Researcher: The target is the putative N-acetyltransferase YdgE from Tengunoibacter tsumagoiensis, possibly just one domain: MYLTPFTEPEFEHYLSYAVKEYGEEIAKSGHRSAEAAQTQARQQYQELFPQRLESPDQYIFSIEDDSIGQKVGLIWFGVMRQGEKKRAFVYDVRIQPEFRRRGYGEQAFILLEEKVRALGLHEIGLHVFGHNQGARALYQKLGYAETNIQMSKQIS

The starting nanobody, numbered sequentially like the target, is: QVKLEESGGGLVQAGGSLRLSCAASGRTDRLFSMGWFRQTPGKERELVAAIGGYYGTTHYADSVKGRFTISRDNAKSTVYLQMNSLKPEDTAVYYCAAFRLPRYNDYWGPGTQVTVSS

Predicted starting complex, target first:
């Protein structure tokens, strides 16, 4: 199993749906119009990929299972500054529905650690929604520790 | 927690200029994009301009291109909107916002009124 760098067609395809989906998530908050949410999403992706796949701090890969000759998902991380040190931050991980619950997510994160280490980095951060219990369980299994927890309660 | 506070709004005649400021305090980092939205009564907030925190990539709504300029002073954690050649249709409450991937929990200022009289 390998992490294969995106080609330009793969990147264009990813943007065609990832930006739209993110804009839809933004719009659910109800704070702005759907058009404004989509424009914000485009700006945020453009800020992270100003030179597309040649952007120096962004790494986006297909997850490929060579035993079946298929790409089963993707993983994207960026390099972020934290004071005087740099760390990796995972922006997106997707396993295609038909390949889920086969260990591909776990294996992708193990391979990601090798990529991050090869860059001379020793920390990987990510954000996960509290309701996503499957992802949280995976990250705990992989040794991730919670650093920030945002909580809310609706009261009458 | 990030707190945003706008200033520089007011009444101005058409063709005039205003400069809005948005000061950010609290737990900000340089990866936050910041921007300005505006809202008229009965309508949803519309994006006016945004600037990225890392590369400084800018975006403008078509209705303000060439008239408005967004800029960022990272040392002061402040974003500015220079509004020139103002038109009556620019009348709105202007909100500052801060946002970053991979989340959509944005931070908002309380807003500042801009009124452009004909």
């Amino acid at each position: 199993m390998y992490l294969t760098p995106f080609t330009e067609p793969e990147f264009e395809h990813y943007l065609s749906y990832a930006v739209k989906e993110y804009g839809e998530e933004i719009a659910k908050s109800g704070h702005r119009s759907a058009e404004a949410a989509q424009t914000q999403a485009r700006q945020q992706y453009q800020e992270l990929f100003p030179q597309r796949l040649e952007s120096p701090d962004q790494y986006i890969f297909s997850i490929e299972d060579d035993s079946i000759g298929q790409k089963v998902g993707l993983i994207w991380f960026g390099v972020m500054r934290q004071g005087e040190k740099k760390r990796a931050f995972v922006y997106d991980v997707r396993i295609q529905p038909e390949f889920r619950r086969r260990g591909y997510g776990e294996q992708a994160f193990i391979l990601l650690e090798e990529k991050v280490r090869a860059l001379g980095l020793h920390e990987i951060g990510l954000h996960v929604f509290g309701h996503n219990q499957g992802a949280r369980a995976l990250y705990q299994k992989l040794g991730y520790a919670e650093t920030n927890i945002q909580m809310s309660k609706q009261i009458s | 927690q990030v707190k945003l506070e706008e200033s520089g709004g007011g009444l101005v005649q058409a063709g005039g200029s205003l400069r809005l400021s948005c000061a950010a305090s609290g737990r900000t980092d340089r990866l936050f994009s910041m921007g300005w939205f505006r809202q008229t009564p009965g309508k949803e907030r519309e994006l006016v301009a945004a600037i990225g925190g890392y590369y400084g990539t800018t975006h403008y709504a078509d209705s303000v291109k060439g008239r408005f300029t967004i800029s960022r002073d990272n040392a002061k954690s402040t974003v500015y909107l220079q509004m020139n050649s103002l038109k009556p249709e620019d009348t709105a409450v202007y909100y500052c916002a801060a946002f970053r991937l991979p989340r959509y929990n944005d931070y908002w200022g309380p807003g500042t009124q801009v009124t452009v009289s004909s």

Where does it sit?

Modeller: Against the target's helical stretch from A36 to L48, its neighbours Y22 and R32, and strands carrying M80, F89 and Y91. All structures and binding outcomes here are computational estimates, not measurements. Each variant is compared with the incumbent, the best design so far.

Researcher: What about Y55F and T57I in the nanobody's CDR2, with L101I in CDR3?

Modeller: Y55 lies against target E47 and P50, T57 hydrogen-bonds to E47, and L101 rests on target Y22 and Y45. The variant ranks worse. I57 keeps only a backbone bond to E47, and I101 shifts to target F89. Either change could contribute.

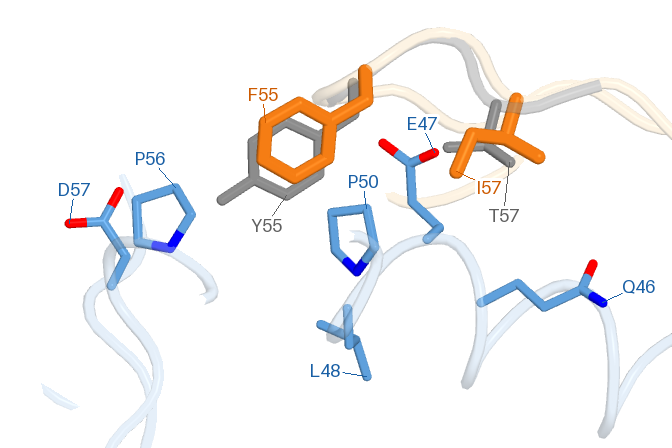
Y55F and T57I near target E47 and P50, with old side chains gray, new ones orange and target residues blue. Only one of the repeated predictions is pictured each time, with dashes for its possible hydrogen bonds; the text counts only contacts that most of the models share.

Researcher: And G56Q?

Modeller: This CDR2 glycine only grazes target E47. The swap is predicted to impair binding. Glutamine makes no closer contact, so the loop may need glycine's backbone freedom.

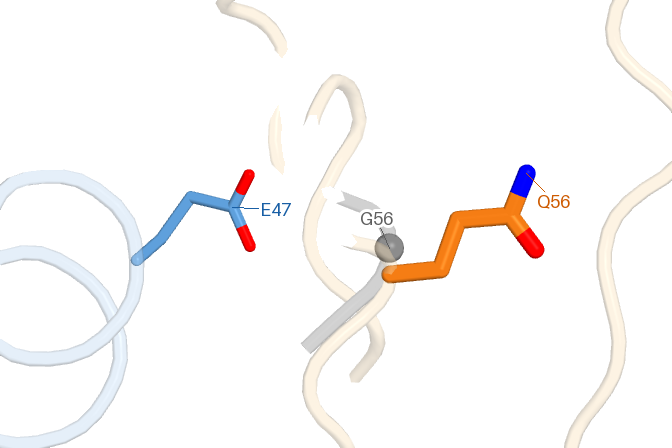
G56Q beside target E47.

Researcher: A50S, Y54K and R103I together?

Modeller: In CDR2, A50 touches target Q43, while Y54 bonds to target E47 and D57. In CDR3, R103 has a backbone bond to target Y22. The combination ranks worse. K54 forms a salt bridge with D57, but S50 scarcely reaches Q43, and I103 trades the bond for packing. Their effects cannot be separated.

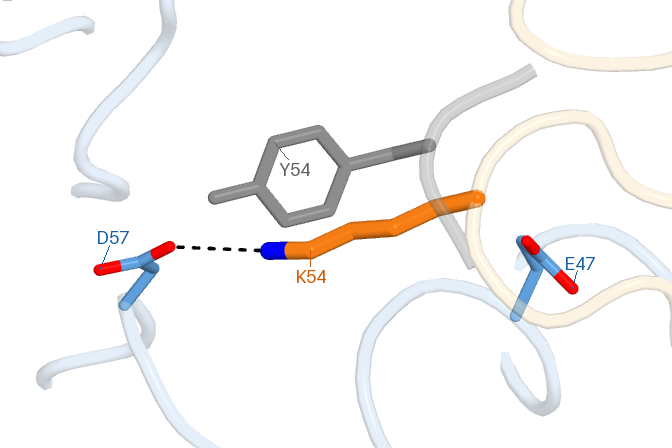
Y54K with target E47 and D57.

Researcher: How about I51V, Y55M and L101T?

Modeller: I51, in CDR2, brushes target Q43; Y55 covers target E47 and P50, and L101 meets Y22 and Y45. This variant ranks far worse. V51 and M55 keep similar contacts, whereas T101 moves to target L48 and Y91. A small polar residue may suit those largely nonpolar surroundings poorly.

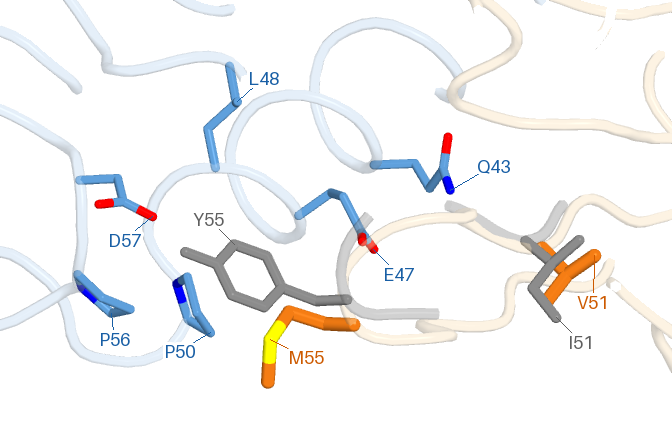
Y55M and I51V near target Q43, E47 and P50.

Researcher: Y55N with D106E?

Modeller: Y55 sets its ring against target P50, and CDR3's D106 forms a salt bridge with target R32. The pair is predicted to impair binding severely. No reliable pose emerges, so neither the lost ring nor the longer acid can be singled out.

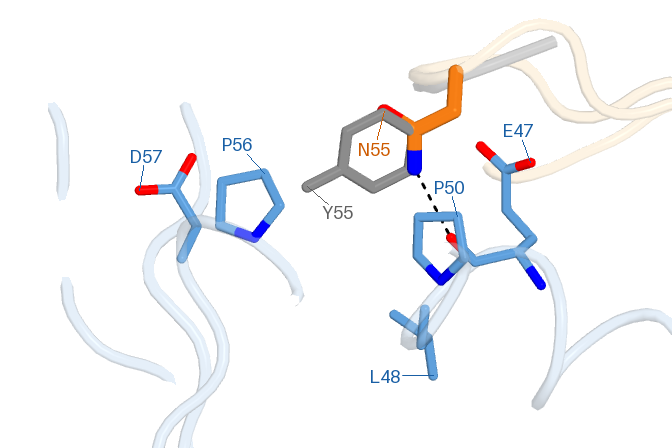
Y55N near target E47 and P50.

Researcher: What does L31N do?

Modeller: This CDR1 leucine leans on target M80. The variant ranks better and becomes the incumbent. Asparagine keeps that contact and hydrogen-bonds to the backbone of target R81, which the nanobody's Y54 now reaches too. An amide probably helps by pairing with backbone groups that leucine cannot satisfy.

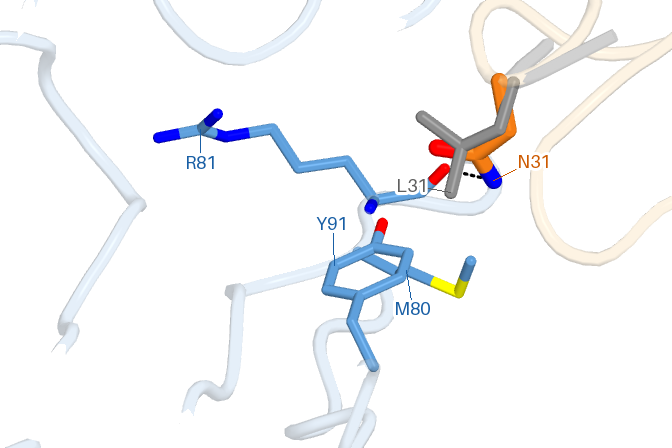
L31N with target M80, R81 and Y91.

Researcher: G53Y, Y54K and Y55H, all in CDR2?

Modeller: All three original residues make backbone bonds to target E47; Y54 also contacts target R81, and Y55 target P50 and P56. The ranking is essentially unchanged, so the incumbent stays. Y53 bonds to target Y91, K54 pairs with target D57, and H55 preserves the ring contacts. The nanobody's S33 loses its bond to target Q43, so gains and losses may cancel.

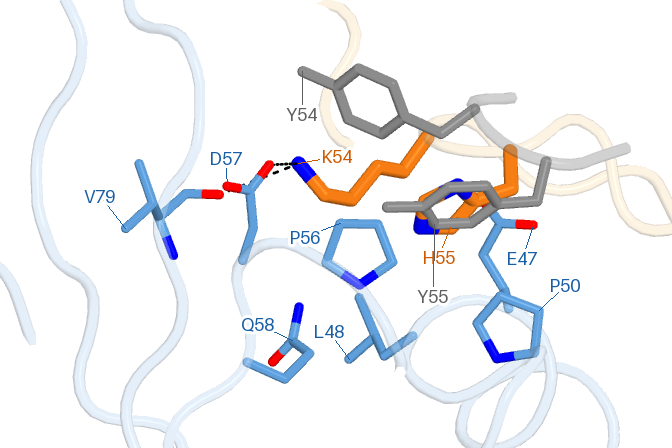
Y55H and Y54K near target E47, P50, P56 and D57.

Researcher: And G53Y alone?

Modeller: The glycine's contact is that backbone bond to target E47. Alone, the swap ranks worse. Tyrosine reaches target Y91 but gives up E47, and nanobody bonds to Q43 and R81 disappear. Its bulk may displace the loop unless neighbouring residues also change.

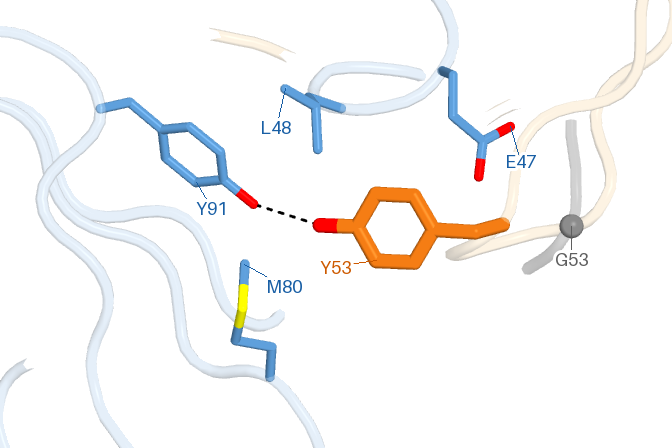
G53Y among target E47, L48, M80 and Y91.

Researcher: G53R with P102S?

Modeller: G53 holds target E47, and CDR3's P102 sits against target F89 and H127. Together the swaps are predicted to impair binding. S102 gains a backbone bond to target Y22, but R53 hardly meets E47 despite their opposite charges. Losing the E47 backbone bond may again matter.

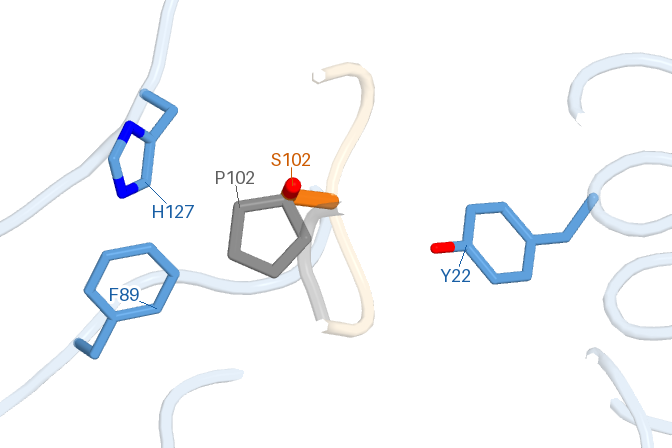
P102S with target Y22, F89 and H127.

Researcher: Y54K by itself?

Modeller: Y54 bonds to target E47 and the R81 backbone, and lies against R81. The variant ranks level with the incumbent and is not kept. Lysine forms the salt bridge to target D57 but leaves R81, apparently an even trade.

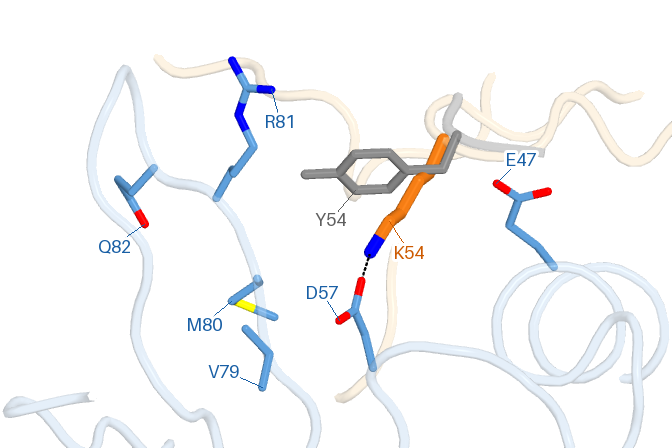
Y54K with target E47, D57 and R81.

Researcher: I51V, Y54T and L101F?

Modeller: I51 skims target Q43, Y54 contacts E47 and R81, and L101 now nestles among target Y22, Q44, Y45, L48 and Y91. Predicted binding is about the same, and the incumbent holds. T54 retains only the E47 backbone bond, while F101 fills much the same pocket and reaches target W76. That pocket seems to accept another large hydrophobic residue.

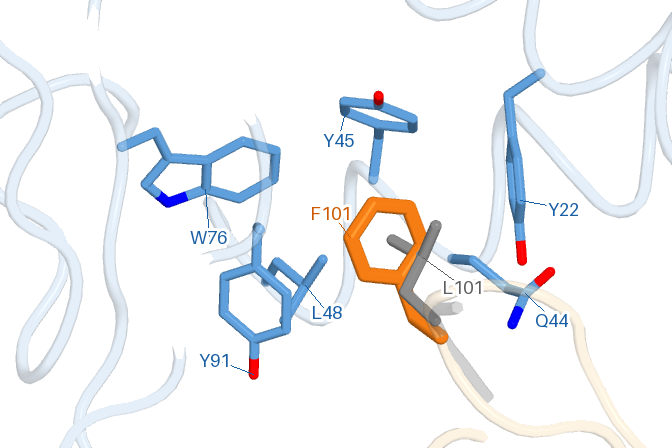
L101F among target Y22, Y45, L48, W76 and Y91.

Researcher: What about F99T?

Modeller: This CDR3 ring lies across target Q40 and Q44. The swap ranks far worse. Threonine hydrogen-bonds to Q40 and touches target I26, but the packing on both glutamines goes, as do some CDR2 bonds. A broad ring probably seats the nanobody on this helix better than a small polar group does.

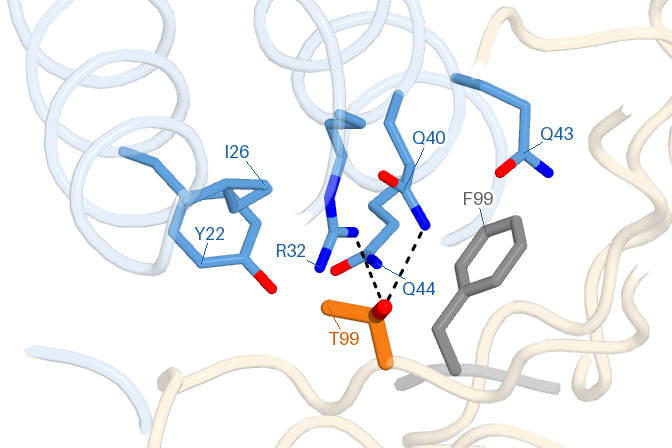
F99T near target I26, Q40 and Q44.

Researcher: Y54K and Y55H with N105H?

Modeller: Y54 meets target E47 and R81, Y55 covers E47, P50 and P56, and CDR3's N105 has no consistent target contact. The trio is predicted to improve binding and becomes the incumbent. K54 pairs with target D57, H55 keeps tyrosine's contacts, and H105 finds no steady partner. Since Y54K alone is neutral, the gain presumably involves one or both histidines, though the contacts do not explain it.

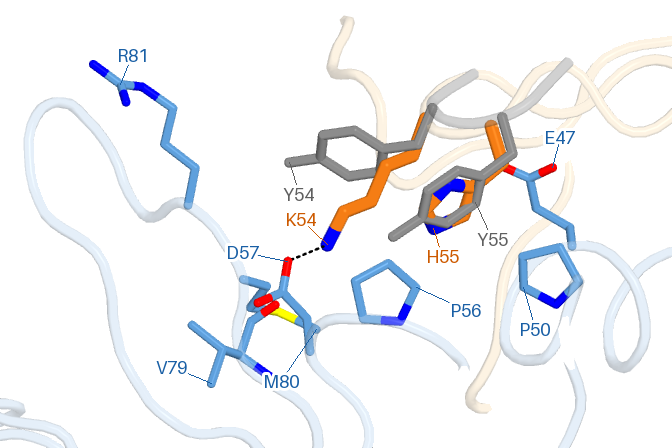
Y55H and Y54K near target E47, P50, P56 and D57.

Researcher: D29F with P102G?

Modeller: CDR1's D29 has no lasting target contact, while P102 rests on target F89. This pair ranks better and is carried forward. F29 also stays clear of the target; G102 makes a backbone bond to target Y22. Removing proline may free the loop to form it, but serine makes that bond too in a losing variant, and neither swap is isolated here.

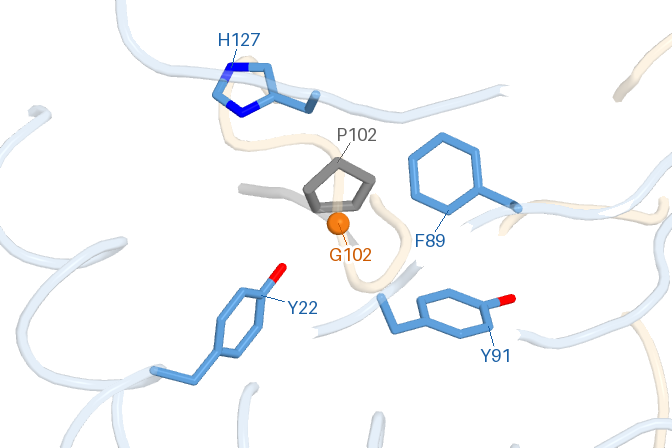
P102G with target Y22, F89, Y91 and H127.

Researcher: F99T with L101N?

Modeller: F99 covers target Q40 and Q44, and L101 occupies the pocket lined by target Y22, Y45, L48, W76 and Y91. The variant ranks far worse, with no dependable pose. F99T is already costly alone, and an amide in that hydrophobic pocket may add to the damage.

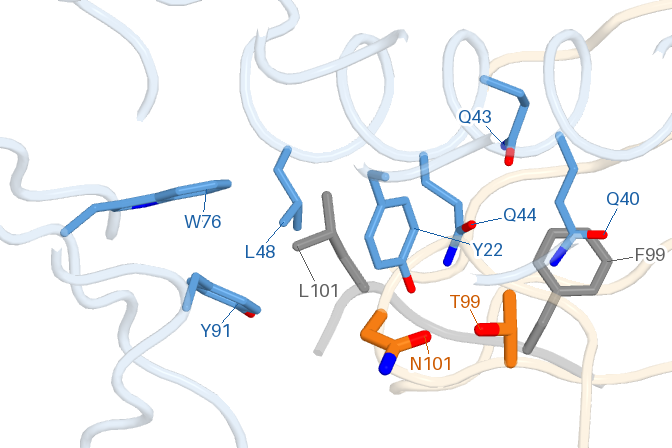
L101N and F99T, laid onto the earlier design's pose, near target Y22, Q40, Q44 and Y91.

Researcher: R100Y, L101F and R103K in CDR3?

Modeller: R100 makes backbone bonds to target Y22 and Q44 and touches M80 and F89, though it sits near the like-charged target R87. L101 fills its pocket, and R103 grazes Y22. The set is predicted to impair binding. F101 keeps leucine's contacts, but Y100 retains only M80, and K103 has no steady partner. The lost bonds at position 100 are a plausible cause.

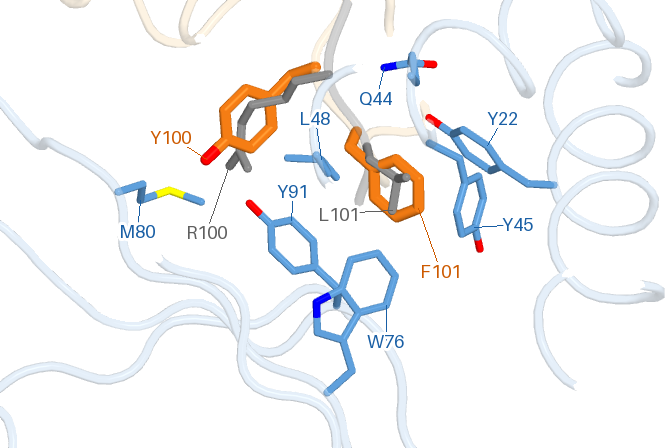
L101F and R100Y near target Y22, Q44, M80 and Y91.

Researcher: Which design comes out best?

Modeller: The one carrying D29F, L31N, Y54K, Y55H, P102G and N105H. It ranks far better than the start, with a confidently predicted interface: QVKLEESGGGLVQAGGSLRLSCAASGRTFRNFSMGWFRQTPGKERELVAAIGGKHGTTHYADSVKGRFTISRDNAKSTVYLQMNSLKPEDTAVYYCAAFRLGRYHDYWGPGTQVTVSS

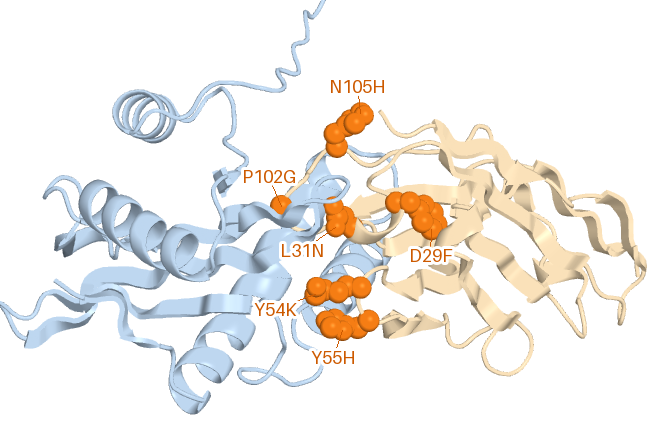
The final complex, with the target pale blue, the nanobody pale orange and side chains differing from the start as orange spheres.

Researcher: What does this target want from a binder?

Modeller: In CDR3, the predictions favor an aromatic ring at 99 over target Q40 and Q44, and leucine or perhaps phenylalanine at 101 in the hydrophobic pocket. They also support keeping R100, with G102 bonding to target Y22 and D106 paired with target R32.

In CDR1, they favor asparagine at 31 against the target's R81 backbone. CDR2 does best gripping target E47 through backbone bonds, with glycines at 53 and 56, T57, and a ring at 55 over target P50 and P56. Position 54 is tolerant, and lysine there can pair with target D57.

Avoid small polar residues at 99 and probably 101, and bulky replacements for those CDR2 glycines. A new hydrogen bond or salt bridge is not enough to improve predicted binding when existing contacts are lost to make it.